# A nanobody on bacterial ferredoxin

The surface this nanobody covers is a patch of helices and loops where valine, proline, isoleucine and cysteine lie among acidic side chains. It belongs to a bacterial ferredoxin, a small electron carrier. All structures and binding outcomes here are computed, and none is measured.

Target sequence: MAFNPVVDEGKCAGCEECVDVCPVDVYEMQEKNGKTVSVPVNAEECIGCDSCVEVCEEDAITVEEI

Starting nanobody: QVQLQESGGGLVQAGGSLRLSCAASGTSVEYNNGGWYRQAPGKEREFVATIVRYGKIEYADSVKGRFTISRDNAKNTVYLQMNSLKPEDTAVYYCAVYDFYYHRRRYWGQGTQVTVSS

Predicted complex (target, then binder):
């Protein structure tokens, strides 16, 4: 099964917890337009564990099965 | 203070089995995410297996069918059963726990050496 993690950059507060929780290093923090946001740079590695959704207090992350 | 202590590594012939243990203190394996990683000489650390706090288990493709992750909540311990070992499995194996509650960060053990001879 494949999974698609998506970050809503408007909601993201830049806390970096998704980077730390991900077992397969999907996310990287990047600066965009003066704001630090999480970017799913290795989305193809996502294993669908949903820990990133759970840890994000801003509800900025969704993970969909493809 | 969080401590993770791996044990069970050693030298084994190809085709053999080992069970690694990771005894945790200062964090809970039941309510947090456990996992195993490995690092062979000259290579980057790679994901092996995870057991997340709500029970989902995932493996790297290279170990599926041969390795089994589990936990014993009463002993606060995560296990990695490694069967059908190959020389390519030779690495230092690291236990990791991501703590959601008290620290919100991943903690690492010191590592245990697994050597698989042909």
């Amino acid at each position: 099964m494949a999974f698609n993690p998506v970050v809503d950059e408007g909601k993201c507060a830049g806390c970096e917890e998704c980077v730390d929780v991900c077992p397969v290093d999907v996310y990287e923090m990047q600066e965009k337009n003066g704001k630090t946001v999480s970017v799913p740079v290795n989305a193809e590695e996502c294993i669908g564990c949903d820990s990133c959704v759970e840890v994000c207090e801003e509800d900025a992350i969704t993970v969909e099965e493809i | 203070q969080v401590q993770l202590q791996e044990s069970g590594g050693g030298l084994v012939q190809a085709g053999g089995s080992l069970r690694l243990s990771c005894a945790a203190s200062g964090t809970s394996v039941e309510y947090n995410n456990g996992g195993w990683y490995r690092q062979a000489p000259g290579k980057e650390r790679e994901f092996v297996a995870t057991i997340v706090r709500y029970g989902k288990i995932e493996y790297a493709d290279s170990v599926k069918g041969r390795f089994t992750i589990s936990r014993d909540n009463a002993k606060n311990t995560v296990y990695l059963q490694m069967n059908s070992l190959k020389p390519e499995d030779t690495a230092v194996y690291y236990c990791a726990v991501y703590d959601f509650y008290y620290h919100r960060r991943r903690y690492w053990g010191q590592g245990t050496q697994v050597t698989v001879s042909s």

Numbering runs sequentially along each chain, without an antibody scheme. Substitutions are always in the binder, and each variant is compared with its parent, the best design so far.

## F100L, R104T and R106M

These CDR3 substitutions lower predicted affinity. In the parent, F100 rests against target V21 and V55, R104 forms a salt bridge with target E17, and R106 hydrogen-bonds to the target backbone from D20 to C22. The replacements give up an aromatic ring and both charges, but the variant cannot be placed reliably enough to show which loss matters.

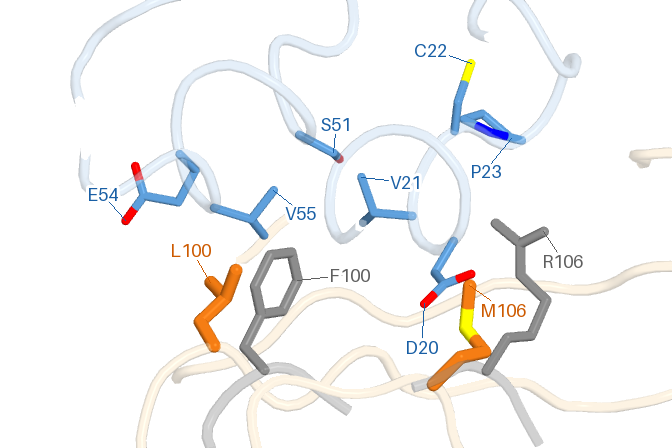
F100L and R106M near target D20 to P23 and V55, with old side chains gray, new ones orange and target residues blue. Throughout, dashed lines are the polar contacts of just the one model drawn; the text counts only contacts that most of the models share.

## R53T, E58L and Y98H

This set is very harmful to predicted binding. In the parent's CDR2, R53 pairs with target E54 and E58 lies against target I47, while Y98 in CDR3 covers target D20, V21 and V55. Histidine is smaller and more polar, and may suit those valines less well, though the new pose is too uncertain to tell.

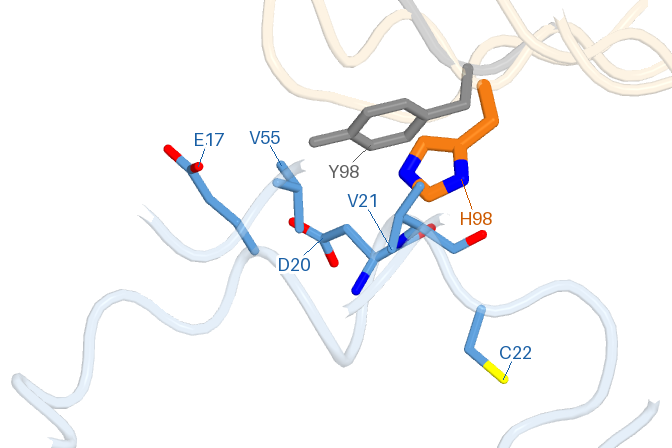
Y98H, laid onto the parent's pose, near target D20, V21 and V55.

## V52L, Y54S and Y98L

Modelled binding seems weaker than the parent's. In CDR2, V52 sits against target C49 and Y54 only grazes target E54. The variant enlarges the first, shrinks the second and removes the Y98 ring from target V21 and V55. No dependable pose emerges to separate these effects.

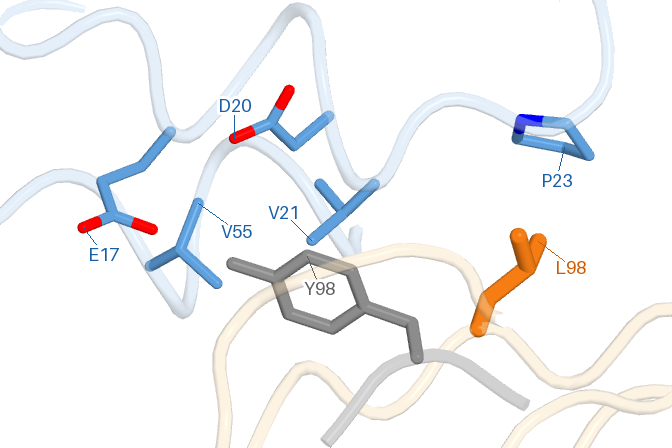
Y98L near target D20, V21, P23 and V55.

## F100L and R104Q

With this CDR3 pair, predicted association is disfavored relative to the parent. Glutamine can donate hydrogen bonds but cannot reproduce R104's salt bridge to target E17, and leucine changes the shape presented to target V21 and V55. The pose is uncertain, so either could be responsible.

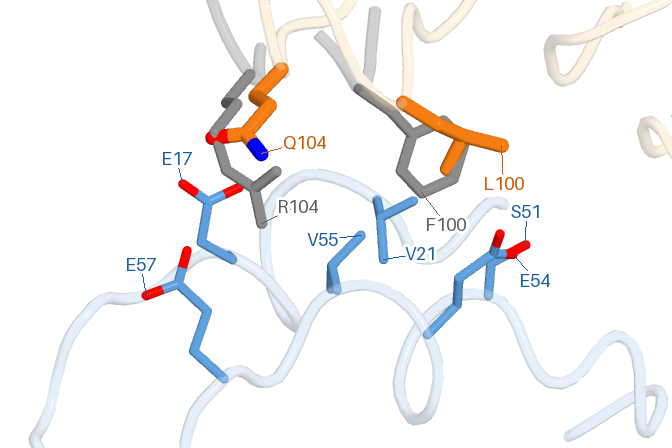
F100L and R104Q near target E17, V21, V55 and E57.

## R53N and Y98M

Predicted affinity improves, and this variant becomes the parent. N53 gives up the salt bridge to target E54 and finds no stable partner. M98 leaves target D20 and V55 and lies against V21 and P23, a nonpolar surface that plausibly suits a flexible methionine.

Nearby, binder Y54 gains a hydrogen bond to the target G48 backbone and contact with C49, and binder F100 reaches target S51. Some framework packing against target P23 is lost, as is binder K56's bond to G48. Neither substitution can take the credit alone.

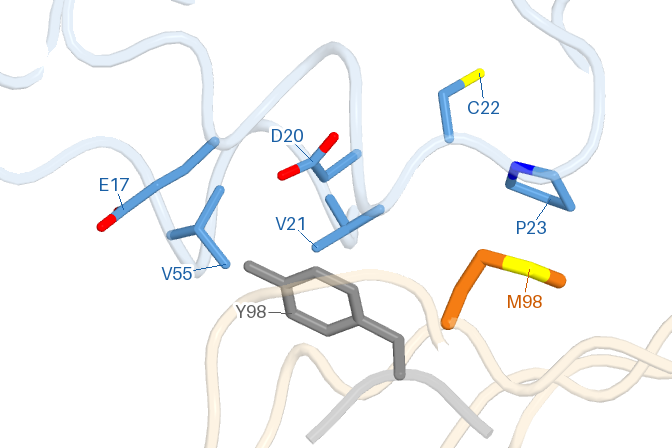
Y98M near target D20, V21, P23 and V55.

## V52D, M98Y and F100L

These substitutions do heavy damage to predicted binding. Aspartate puts a charge where V52 meets target C49, close to acidic D50. Tyrosine replaces the methionine at target V21 and P23, and leucine replaces the ring at target V21, S51 and E54. Charge repulsion is plausible, but there is no trustworthy pose to check it against.

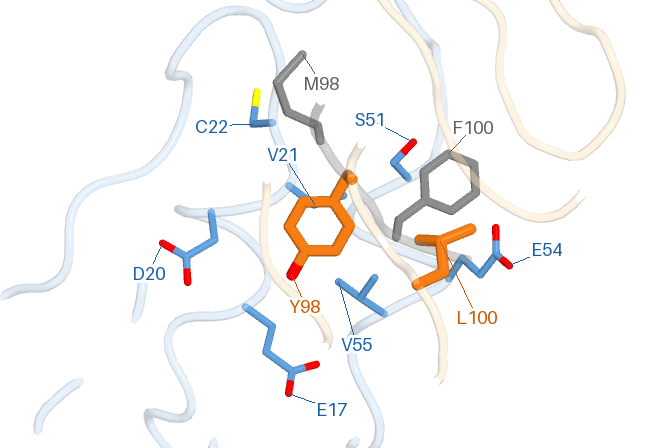
M98Y and F100L near target V21, S51, E54 and V55.

## E58D and R106I

Computed binding seems far weaker than the parent's. Aspartate shortens the side chain that reaches target I47. Isoleucine cannot supply R106's side-chain hydrogen bonds to the target D20 and C22 backbone, or its salt bridge with D25. The variant's placement is unresolved, leaving the cause open.

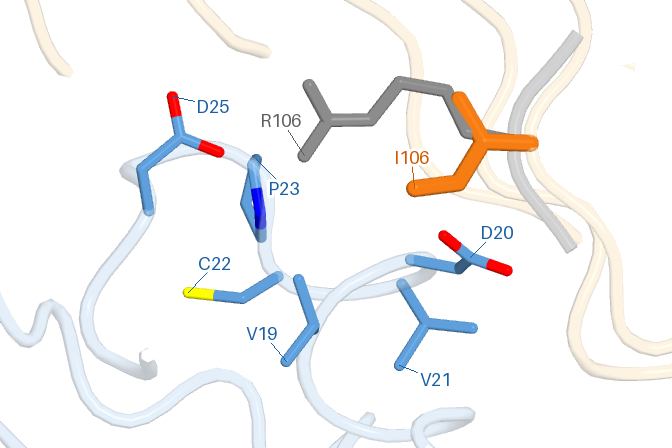
R106I, laid onto the parent's pose, near target D20, C22 and D25.

## K56R and R104L

This binder's predicted association is less favorable than the parent's. In CDR2, R56 keeps lysine's hydrogen bond to the target I47 backbone. L104 still touches target E17 and V55 but loses the salt bridges to E17 and E57 and the bond to V55's backbone. Those losses may go uncompensated here, despite a new backbone hydrogen bond between binder R106 and target D20.

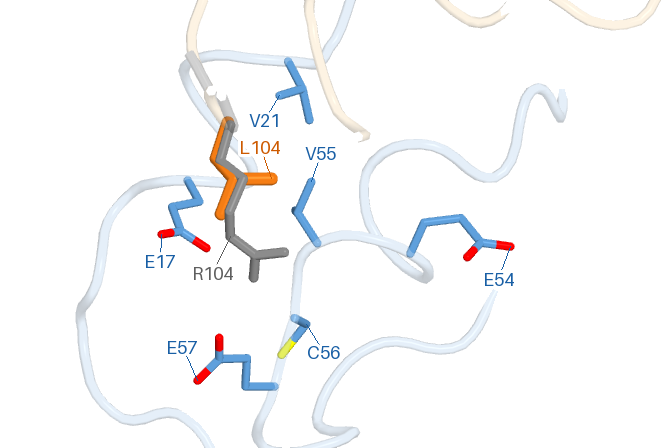
R104L near target E17, V55 and E57.

## F100V, R104V and R106V

Predicted affinity rises, making this the new parent. The pose shifts: V100 lies against target S51, E54 and V55, V104 against E17, V21 and V55, and V106 against V21 and P23. Binder N33 in CDR1 gains a hydrogen bond to target E54. In the framework, Y37 trades its bond to target P23 for packing, and F47 moves from target V24 to I47.

Both arginines lose their salt bridges, so those are not essential. Compact valines may let CDR3 settle onto the nonpolar patch, although their individual contributions are unknown.

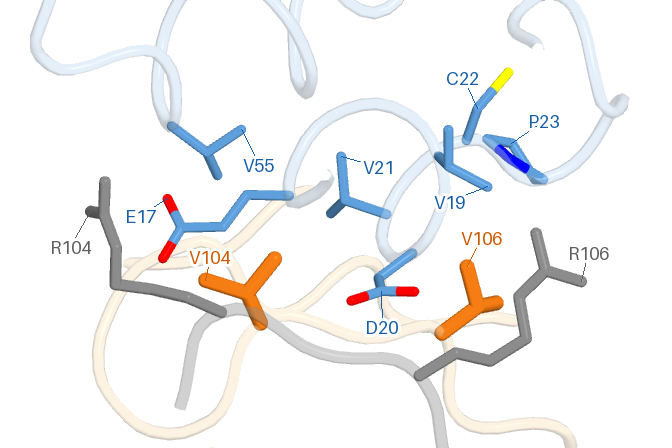
R104V and R106V near target E17, V21, P23 and V55.

## Y59N and V100F

The pair is strongly detrimental to modelled binding. Y59, in CDR2, has no lasting target contact, whereas V100 fits against target S51, E54 and V55. The shifted interface may no longer have room for phenylalanine, but the variant's pose is unreliable, and Y59N could disturb the binder itself.

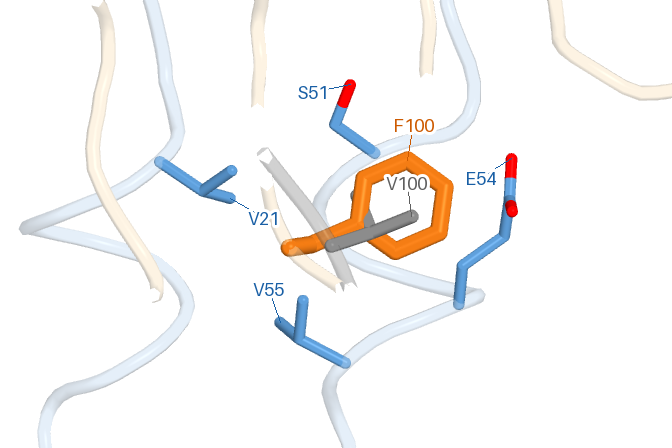
V100F, laid onto the parent's pose, near target S51, E54 and V55.

## V52L and E58R

Predicted binding falls far below the parent's. L52 still meets target C49. R58 keeps contact with target F3, removes a like-charge approach to E65 and hydrogen-bonds to the G48 backbone. However, binder K56 loses its own bond to G48 and its salt bridge with target D50, and binder V106 leaves target V21. An attractive new contact may come at the cost of established ones.

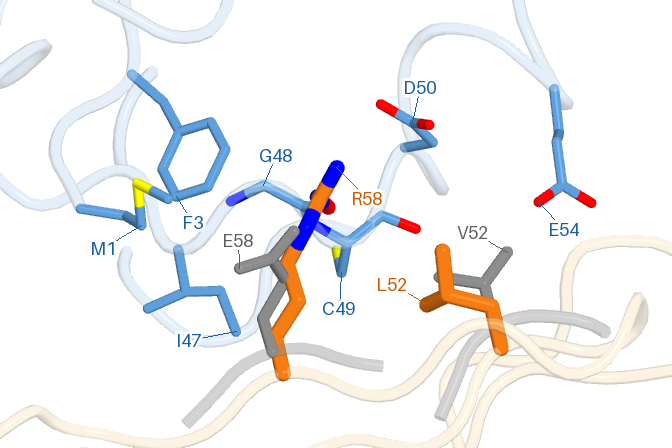
E58R and V52L near target F3, G48, C49 and D50.

## T50D, Y54H and M98V

Here the computed association is disfavored. In CDR2, D50 only brushes target C49, where threonine sat snugly, and H54 loses tyrosine's hydrogen bond to the target's D50. V98 keeps target P23 but trades C49 for V21. The binder's N33 bond to target E54 and K56 salt bridge to target D50 also disappear, suggesting a general loosening around C49.

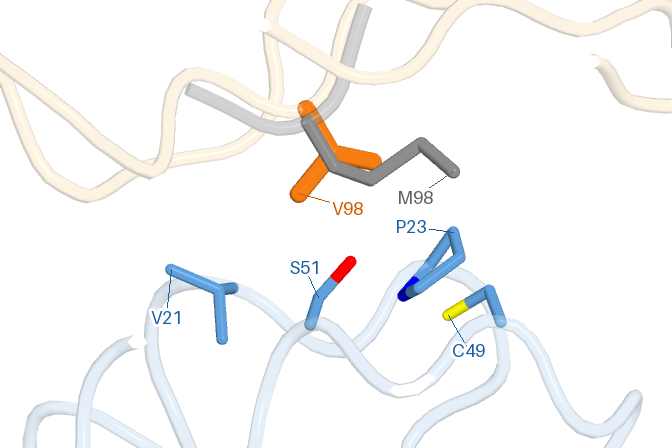
M98V near target V21, P23, C49 and S51.

## N53R and E58L

Predicted affinity declines. In this parent N53 hydrogen-bonds to target E54, and arginine turns that into a salt bridge. L58 moves from target F3 to G48, and binder T50 loses contact with target C49. The lost packing may outweigh the charge pair.

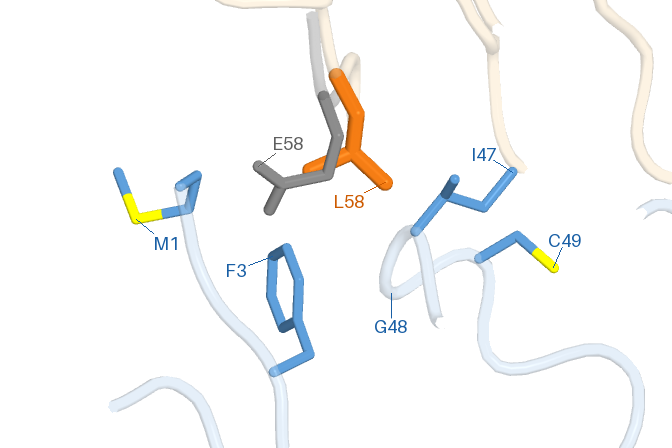
E58L near target F3, I47, G48 and C49.

## V52T and R105G

This pair benefits predicted binding and is carried forward. T52 touches target C49 more lightly than valine, and position 105 in CDR3 only skims target D20 and V21, before and after. The gains lie elsewhere: binder M98 reaches target S51, and binder H103 contacts and hydrogen-bonds to target E17, while V104 withdraws from E17, V21 and V55. Glycine may let the loop rearrange, though its effect cannot be separated from threonine's.

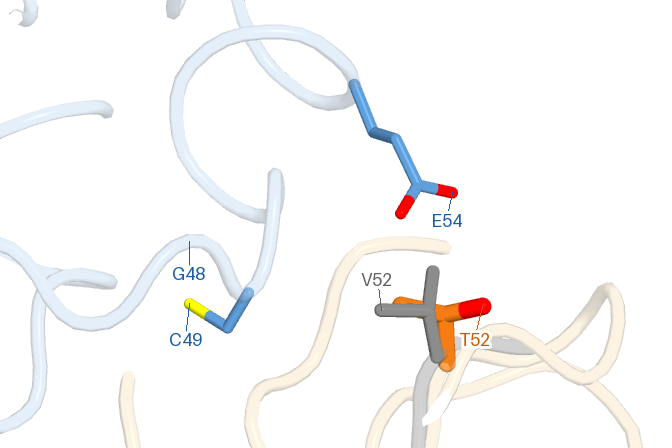
V52T near target G48, C49 and E54.

## K56D, M98L and G105S

Modelled binding seems much weaker than the parent's. Aspartate reverses the charge that pairs with target D50 and cannot donate lysine's hydrogen bond to the G48 backbone. Leucine brings branching where M98 meets target P23, C49 and S51, and serine reduces loop flexibility. Repulsion from D50 is a reasonable guess, but the pose is too doubtful to confirm it.

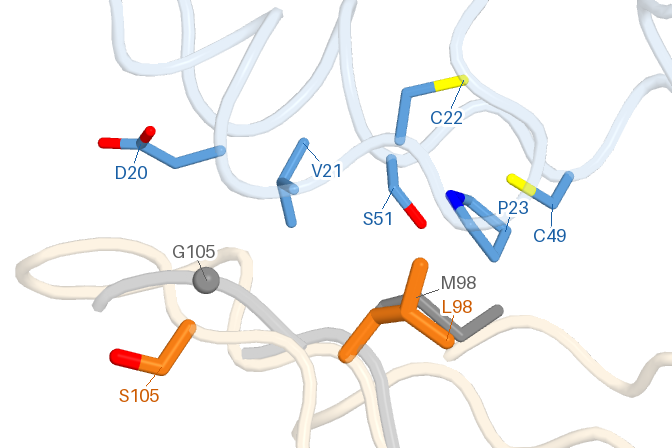
M98L and G105S, laid onto the parent's pose, near target D20, V21, P23, C49 and S51.

## E58A and M98Y

Predicted association is strongly disfavored relative to the parent. Alanine removes most of the side chain touching target F3, and tyrosine puts a rigid ring into methionine's place among target P23, C49 and S51. Lost contact and crowding are both possible, and no credible pose distinguishes them.

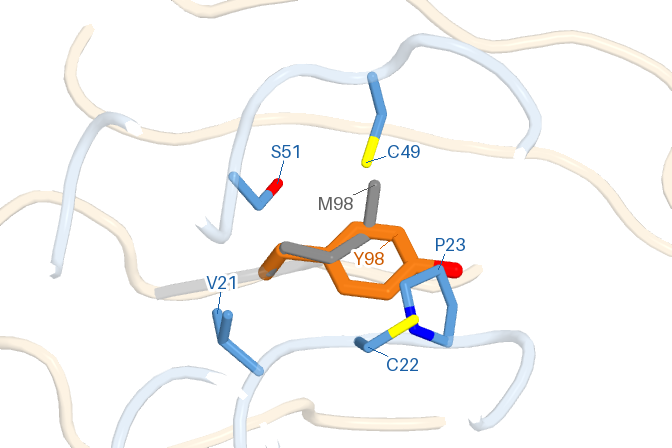
M98Y, laid onto the parent's pose, near target P23, C49 and S51.

## K56L and D99V

Computed affinity drops. L56 loses lysine's links to target G48 and D50 and makes no lasting contact of its own. Position 99 in CDR3 stays peripheral, but binder H103 lets go of target E17 and V55 as V104 returns to that area. Losing polar anchors in both loops may explain the decline.

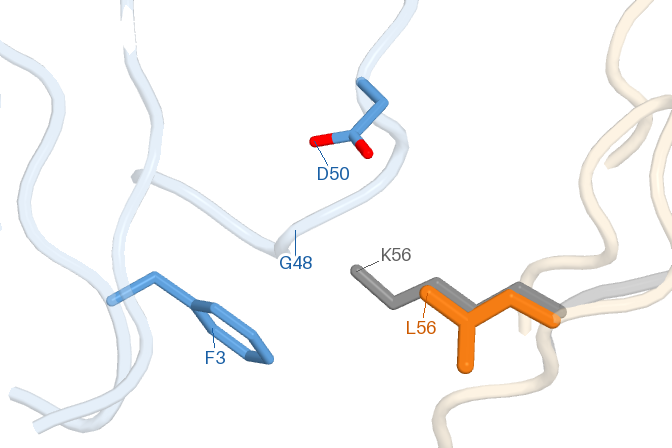
K56L near target F3, G48 and D50.

## E58K and V100H

These substitutions sharply impair predicted binding. Lysine reverses the charge beside target F3, and histidine brings a larger, polar ring to V100's site at target S51, E54 and V55. Added positive charge need not help on an acidic target, though without a firm pose the cause remains unclear.

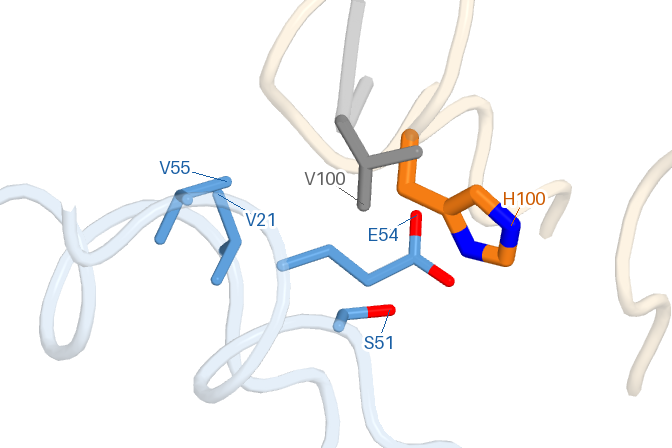
V100H near target S51, E54 and V55.

## The final design

The best design is the V52T and R105G variant, which also inherits R53N, Y98M, F100V, R104V and R106V. It is predicted to bind far better than the starting nanobody, with a confidently modelled interface.

Final sequence: QVQLQESGGGLVQAGGSLRLSCAASGTSVEYNNGGWYRQAPGKEREFVATITNYGKIEYADSVKGRFTISRDNAKNTVYLQMNSLKPEDTAVYYCAVMDVYYHVGVYWGQGTQVTVSS

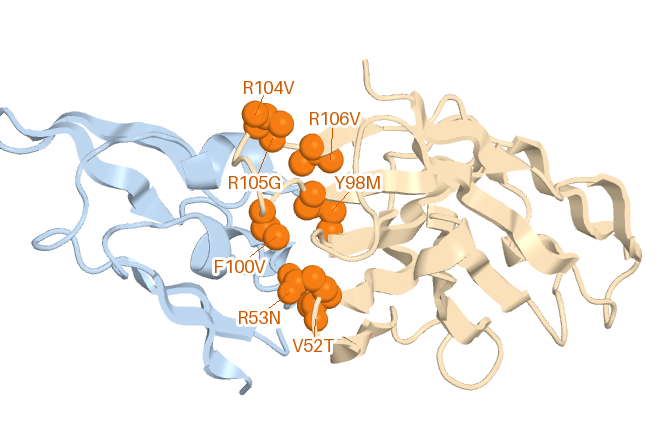
The final complex, with the target pale blue, the binder pale orange and side chains that differ from the start as orange spheres.

## What this target wants from a binder

The predictions favor modestly sized nonpolar side chains over the center of the site. Binder M98 meets target P23, C49 and S51, V100 meets target S51, E54 and V55, and V106 meets target V21 while its backbone bonds to D20. Framework Y37, F47 and W108 cover target P23 and I47.

Around this center, they favor well-placed hydrogen-bond donors. Binder N33 and N53 engage target E54, Y54 engages target D50, and H103 engages target E17. K56 supplies a positive charge for target D50 and a bond to the G48 backbone. Binder T50 against target C49 and E58 against target F3 complete the CDR2 face.

In this pose, the predictions argue against rings at binder positions 98 and 100, aspartate near target C49 and D50, and replacing K56 or E58. They also give no reason to add arginines simply because the target is acidic. Every variant combines several substitutions, so these preferences are inferences from combinations.